# Designing a minibinder against a CBS domain-containing protein

Our target was a CBS domain-containing protein from Myxococcota.

Target sequence: MRRLEKTIREIGWTHAVPRLEVGDRVAEAFDAMSREVHDCVLVMRGAELAGIFTSRDFLNRVAALRADPAVVVLGDVMTPAPRTLRPRDPVAFAINWMAIEGFRNVPIVDDDGAVLGVLTVWDVMRHVEDIFDEIDATPRPTPPGGDTSSIISMVDLGGGS

Starting binder: GLSLDEMVRAHYENDVARASEAKARLRRGIARRRRLLAEHGDELSEAERRRAESFIRRAQRLIPALEEELRQMRARFFPELQ

The two are predicted to dock like this:
Amino acid sequence: MRRLEKTIREIGWTHAVPRLEVGDRVAEAFDAMSREVHDCVLVMRGAELAGIFTSRDFLNRVAALRADPAVVVLGDVMTPAPRTLRPRDPVAFAINWMAIEGFRNVPIVDDDGAVLGVLTVWDVMRHVEDIFDEIDATPRPTPPGGDTSSIISMVDLGGGS
Amino acid sequence: GLSLDEMVRAHYENDVARASEAKARLRRGIARRRRLLAEHGDELSEAERRRAESFIRRAQRLIPALEEELRQMRARFFPELQ
Repeated sequence: MRRLEKTIREIGWTHAVPRLEVGDRVAEAFDAMSREVHDCVLVMRGAELAGIFTSRDFLNRVAALRADPAVVVLGDVMTPAPRTLRPRDPVAFAINWMAIEGFRNVPIVDDDGAVLGVLTVWDVMRHVEDIFDEIDATPRPTPPGGDTSSIISMVDLGGGS
Repeated sequence: GLSLDEMVRAHYENDVARASEAKARLRRGIARRRRLLAEHGDELSEAERRRAESFIRRAQRLIPALEEELRQMRARFFPELQ
């Protein structure tokens, strides 16, 4: 019936995303991402989630500017105060943000706000058959012509937006 | 450690690998649905047929979009390879 029925818990998320501190350097984030091929790190201020630093943040805010990763502080180039979702939230909320805002990574938190991990665009793509079938099970108008620069922009955002 | 250029190349190579996995999954989904339509099409409801055809259309559009994102990254950070 509704396109929002599949939850984040049902498809799963990436649990072991590296956690670093706002005062750490970009070089440390890159090392952490490379060890297990992560697209991002979570940037913490103690127990609190302060931000997320992604491969796109690295490319746009460090590499494109030829900044030195050994001296650039994560807090200065991260995406601060990211929007979060919970395991019981519909995956469609994440897809909508990925398509409209260009996000590839959405932090997942528990009911107390503690970070559980990150739902990535690649986690979504791993379930693309189920997601596409669910979208088409609920007929809706053809979406307006969209920006094709985002991988997820090809997913129907329908009238539910 | 790694130079900035080596770090950029590592990110690009990771994106290539992930896009390759996504494309393979999309291609398998296309093949499965083409087989379903060809071998069992008379047994499908109109809605089931439309869902299979819609999946094929979406997947066929998404594959070149994945490739285009990699091309844009390559052009931006590795212009000597153009």

All structures and binding changes here came from computational prediction, not measurement.

## Helix 1 and the target's F30

We began with H11L, in the binder's first helix, and the predicted binding verdict was favorable. The histidine had rested against the target's F30, M33, S55 and F58, hydrogen-bonding to S55. Leucine gave up that bond and the M33 contact but kept the rest. This largely aromatic patch probably preferred a nonpolar partner to a partly buried polar one. The variant became the parent, the design to build on and to beat.

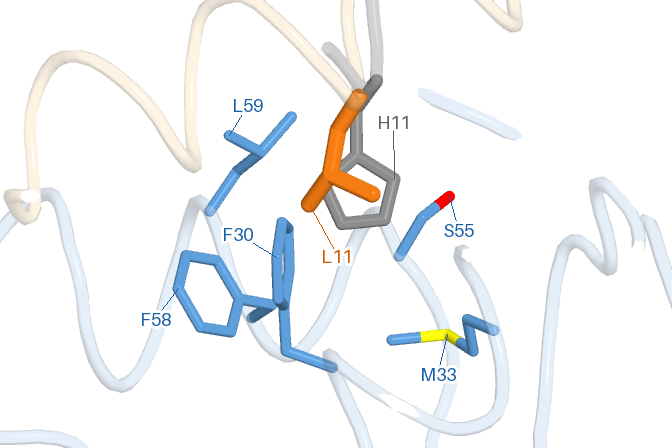
H11L, with the old side chain in gray, the new one in orange, and target residues F30, M33, S55, F58 and L59 in blue. Throughout, dashed lines are the polar contacts of just the one model drawn; the text follows the consensus of the predictions, so the two can differ.

Next door, the outcome of A10F was no real change in predicted binding. Alanine already touched the target's F30, and the larger ring added S34 to no apparent benefit. The parent kept its alanine.

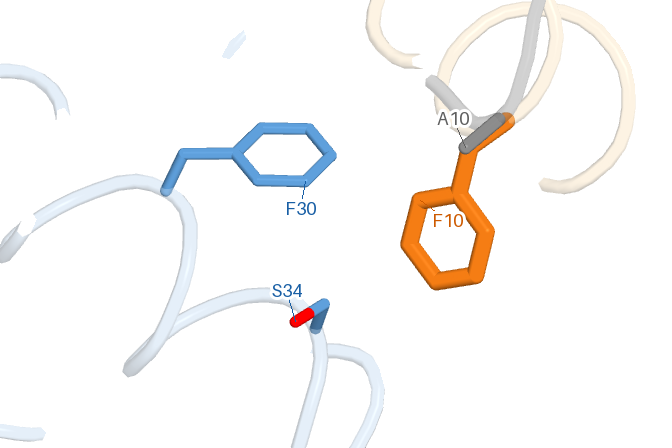
A10F beside the target's F30 and S34.

## Around the target's R104, W122 and M125

In helix 2, the computed effect of E69R, judged against the parent, was neutral. Glutamate had formed salt bridges with the target's R56 and R104. Arginine put a positive charge beside both, but also lay against the target's R104 and W122. Perhaps that packing offset the repulsion. The mutation was not kept.

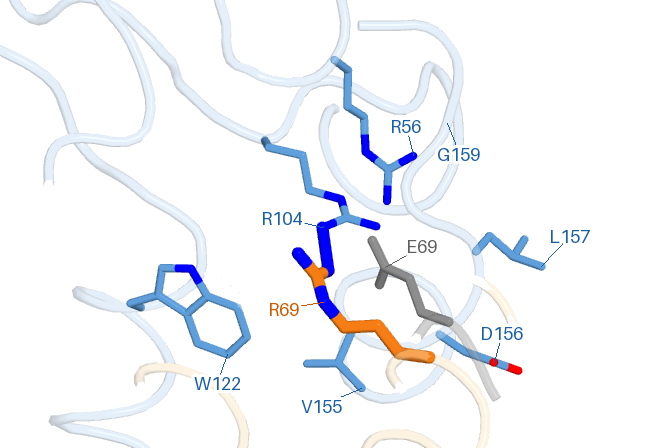
E69R with target residues including R56, R104, W122 and L157.

For L66K, in the same helix, binding was expected to be weaker than the parent's. Leucine had leaned on the target's W122, whereas lysine lost that contact and sat near the target's R104. Positive charge without compensating packing was a plausible cause, and leucine stayed.

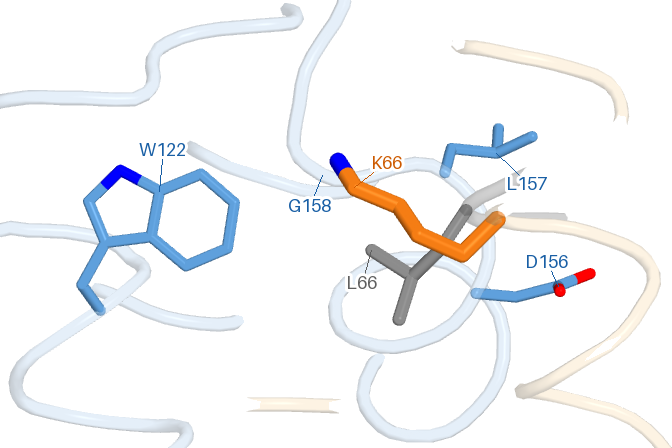
L66K near the target's W122, D156, L157 and G158.

The next step paired N14V with L26M in helix 1, and the modelled verdict was unfavorable. Valine touched the target's V37, as asparagine had. Methionine kept leucine's contact with the target's M125 but lost V128. A looser hydrophobic fit may have mattered, though we could not separate the mutations. Both were dropped.

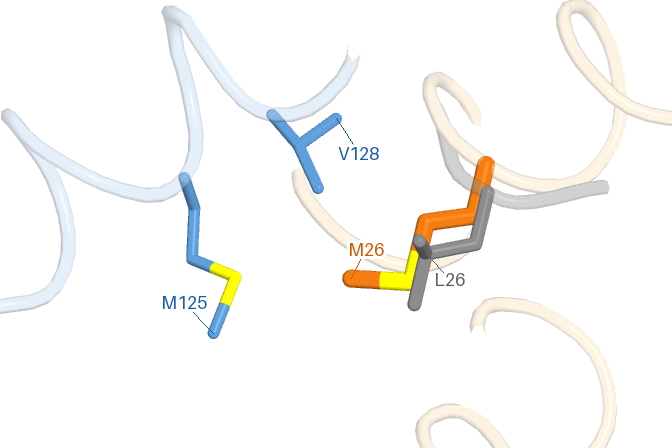
L26M with the target's M125 and V128.

Back in helix 2, L66M produced no real change in predicted binding and was set aside. Methionine only grazed the target's W122, so loosening that contact seemed tolerable. This suggested that lysine's trouble at the same position had more to do with its charge.

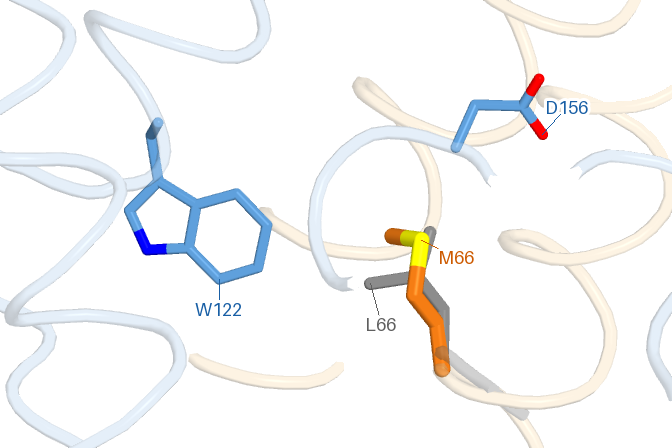
L66M beside the target's W122 and D156.

## The aromatic patches at the target's F30 and F132

The combined effect of L11F in helix 1 and S54A in helix 2 was computed to be neutral. Phenylalanine kept leucine's target partners and regained M33, while alanine lost serine's hydrogen bond to the target's D136. A gain and a loss might have cancelled, or neither might have mattered much. The parent stood.

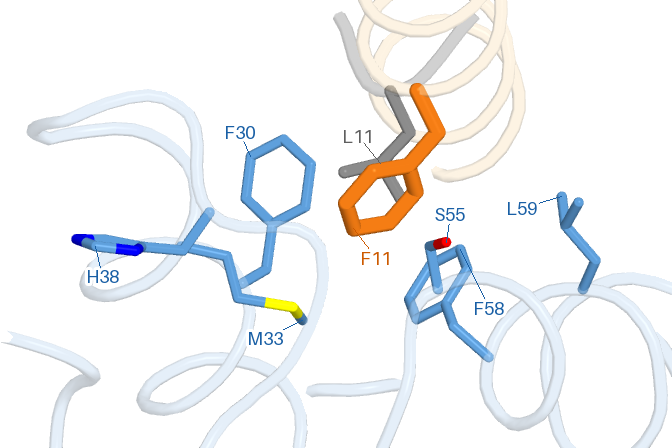
L11F among the target's F30, M33, H38, S55, F58 and L59.

With M7Y in helix 1 and F55I in helix 2, expected binding was on par with the parent's. The binder, however, sat differently on the target. Tyrosine kept the target's F30, traded F58 and P69 for M33, S34, V37 and S55, and hydrogen-bonded to the backbone of H38. Isoleucine kept the target's F132 but exchanged E129 for A92. With the whole pose shifted, neither side chain could be judged alone, and neither was retained.

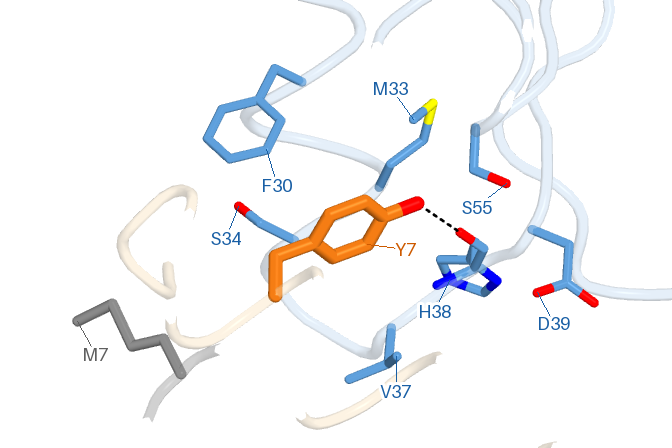
M7Y, with the old binder laid onto the new pose, near target residues including F30, M33, V37, H38 and S55.

## Along the target helix from W122 to D136

Looking at A19V, in helix 1, the predicted verdict was favorable. Both alanine and valine merely brushed the target's W122, so the local contacts did not explain the gain. Elsewhere, a close approach between the binder's D15 and the target's D39 disappeared, possibly easing repulsion between the acids. A19V joined H11L in the parent.

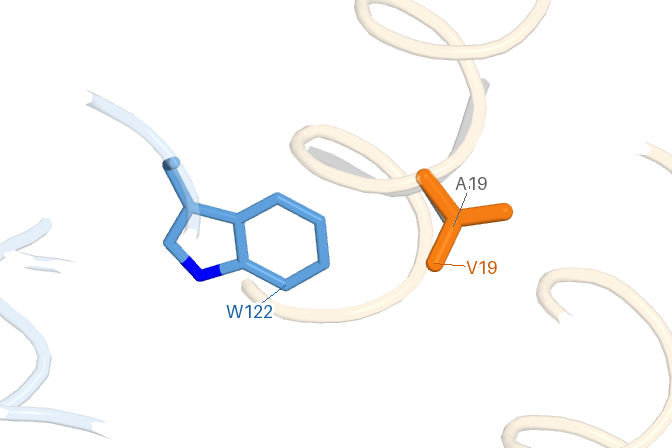
A19V beside the target's W122.

The outcome of L62P, in helix 2, was a loss of predicted binding. Leucine had nestled among the target's M125, F132, I152 and V155, while proline scarcely reached M125. Proline also lacks the backbone hydrogen that helps hold a helix together, so both lost packing and helix strain may have contributed. The mutation was discarded.

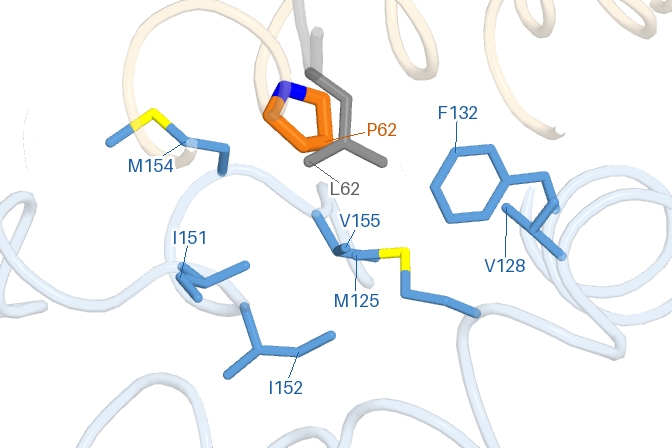
L62P with target residues including M125, F132, I152 and V155.

The modelled effect of R32D, a charge reversal in helix 1, was neutral. Arginine's salt bridge to the target's E129 vanished, and aspartate found no lasting partner. That bridge appeared dispensable, perhaps because the binder's R33 also paired with E129. The parent remained unchanged.

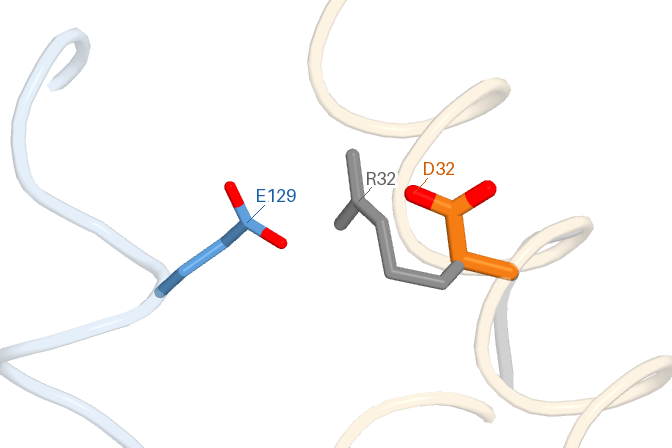
R32D and the target's E129.

## Around the target's V37 and L59

For the variant combining N14Q in helix 1 with M73R in helix 2, expected binding was weaker than the parent's. Glutamine stayed against the target's V37 and added a hydrogen bond to the backbone of H38. Arginine preserved methionine's contact with the target's L59 but approached the positive R56 and R104. The binder's R61 and L62 also lost the target's I152, and the binder's L66 lost the target's W122. Repulsion and looser packing may have outweighed the new bond, but neither mutation could be blamed alone. Neither went forward.

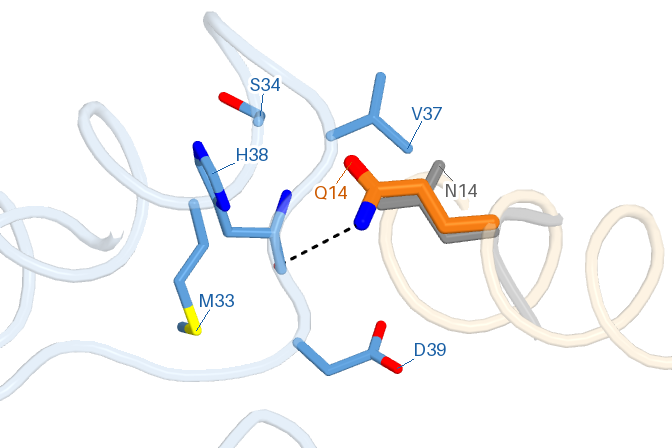
N14Q near the target's M33, S34, V37, H38 and D39.

The following step combined M73R with its neighbor R74F, and the computed verdict was favorable. Arginine again faced the target's R56 and R104, but now nestled against them as well as L59. At binder position 74, where arginine had made no consistent contact, phenylalanine reached the target's L59. The binder's F77 also picked up the target's A63.

Fuller coverage of this hydrophobic patch may have outweighed the repulsion. R74F was never tried alone, so the credit belonged to the pair, and both entered the parent.

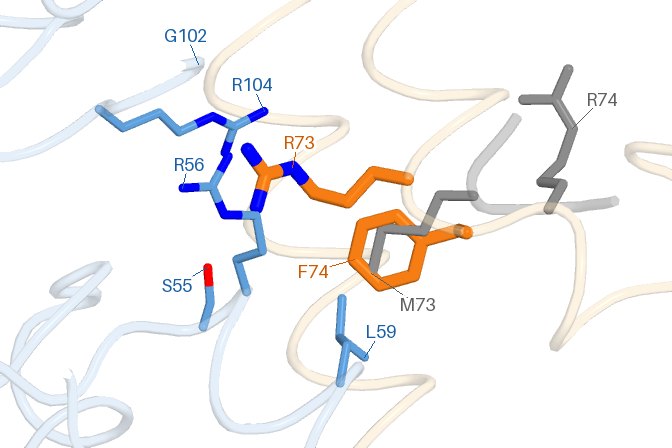
M73R and R74F with the target's S55, R56, L59, G102 and R104.

## The patches at the target's F58 and M125

On its own, L11F in helix 1 brought no real change in predicted binding. As before, the ring added the target's M33 to leucine's contacts with F30, S55 and F58. The site seemed to accept either hydrophobic side chain without rewarding extra bulk, and the parent kept leucine.

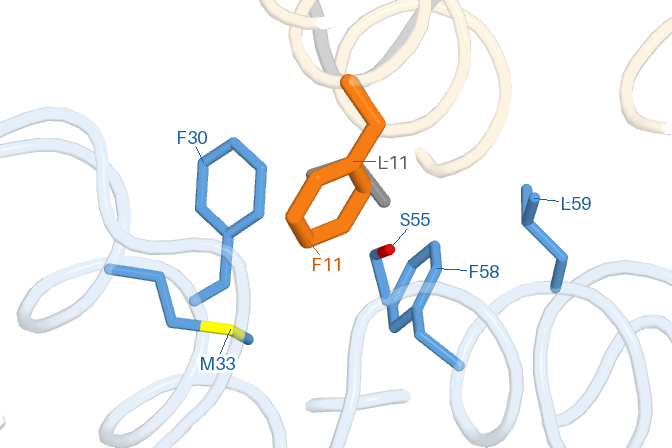
L11F with the target's F30, M33, S55, F58 and L59.

Judged against the parent, the modelled effect of L62M in helix 2 was neutral. In this parent, leucine rested only on the target's M125, and methionine extended to F132 and I151 as well. A hydrophobic residue compatible with a helix appeared sufficient here. The mutation was not adopted.

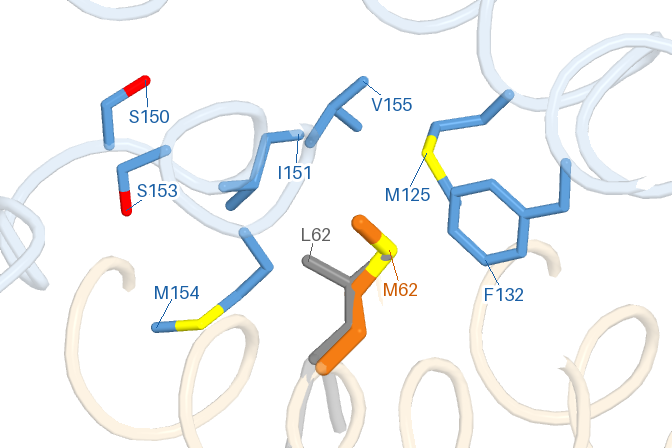
L62M with target residues including M125, F132 and I151.

## What this target wanted from a binder

The best design carried H11L, A19V, M73R and R74F. Its predicted binding was far better than the starting design's, and its interface was modelled with confidence.

Final binder: GLSLDEMVRALYENDVARVSEAKARLRRGIARRRRLLAEHGDELSEAERRRAESFIRRAQRLIPALEEELRQRFARFFPELQ

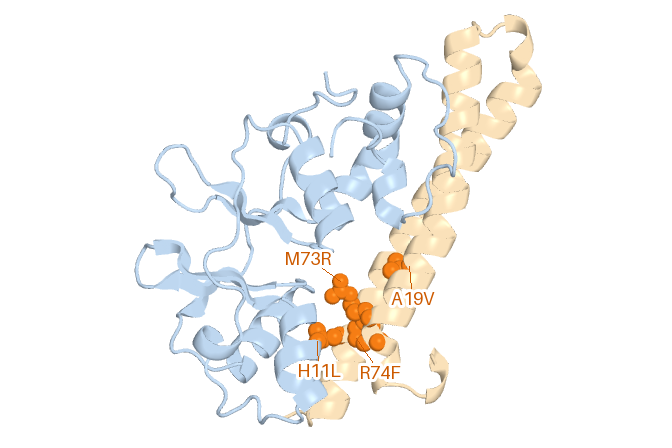
The whole final complex, with the target in pale blue, the binder in pale orange and the side chains that differ from the start as orange spheres.

The predictions favored hydrophobic coverage of the target's F30, F58 and L59, supplied by binder residues including L4, M7, V8, L11, F74 and F77. At binder position 11, leucine outperformed histidine, and phenylalanine matched leucine. Arginine at binder position 73 was favored together with F74, but not with Q14.

Along the target helix bearing W122, M125 and F132, the predictions preferred valine to alanine at binder position 19 and accepted leucine or methionine at 62 and 66. The binder's L26 and F55 provided further packing. Salt bridges linked the binder's D5 to the target's R66, its D15 and E69 to the target's R104, and its R58 to the target's D136. Not every bridge seemed essential, since reversing the binder's charge at 32 or 69 changed little.

What the predictions argued against was proline at binder position 62, lysine at 66, and the combinations of N14V with L26M and N14Q with M73R. Nor did they reward extra contacts for their own sake: the additional reach at binder positions 10, 11 and 62 brought no computed gain.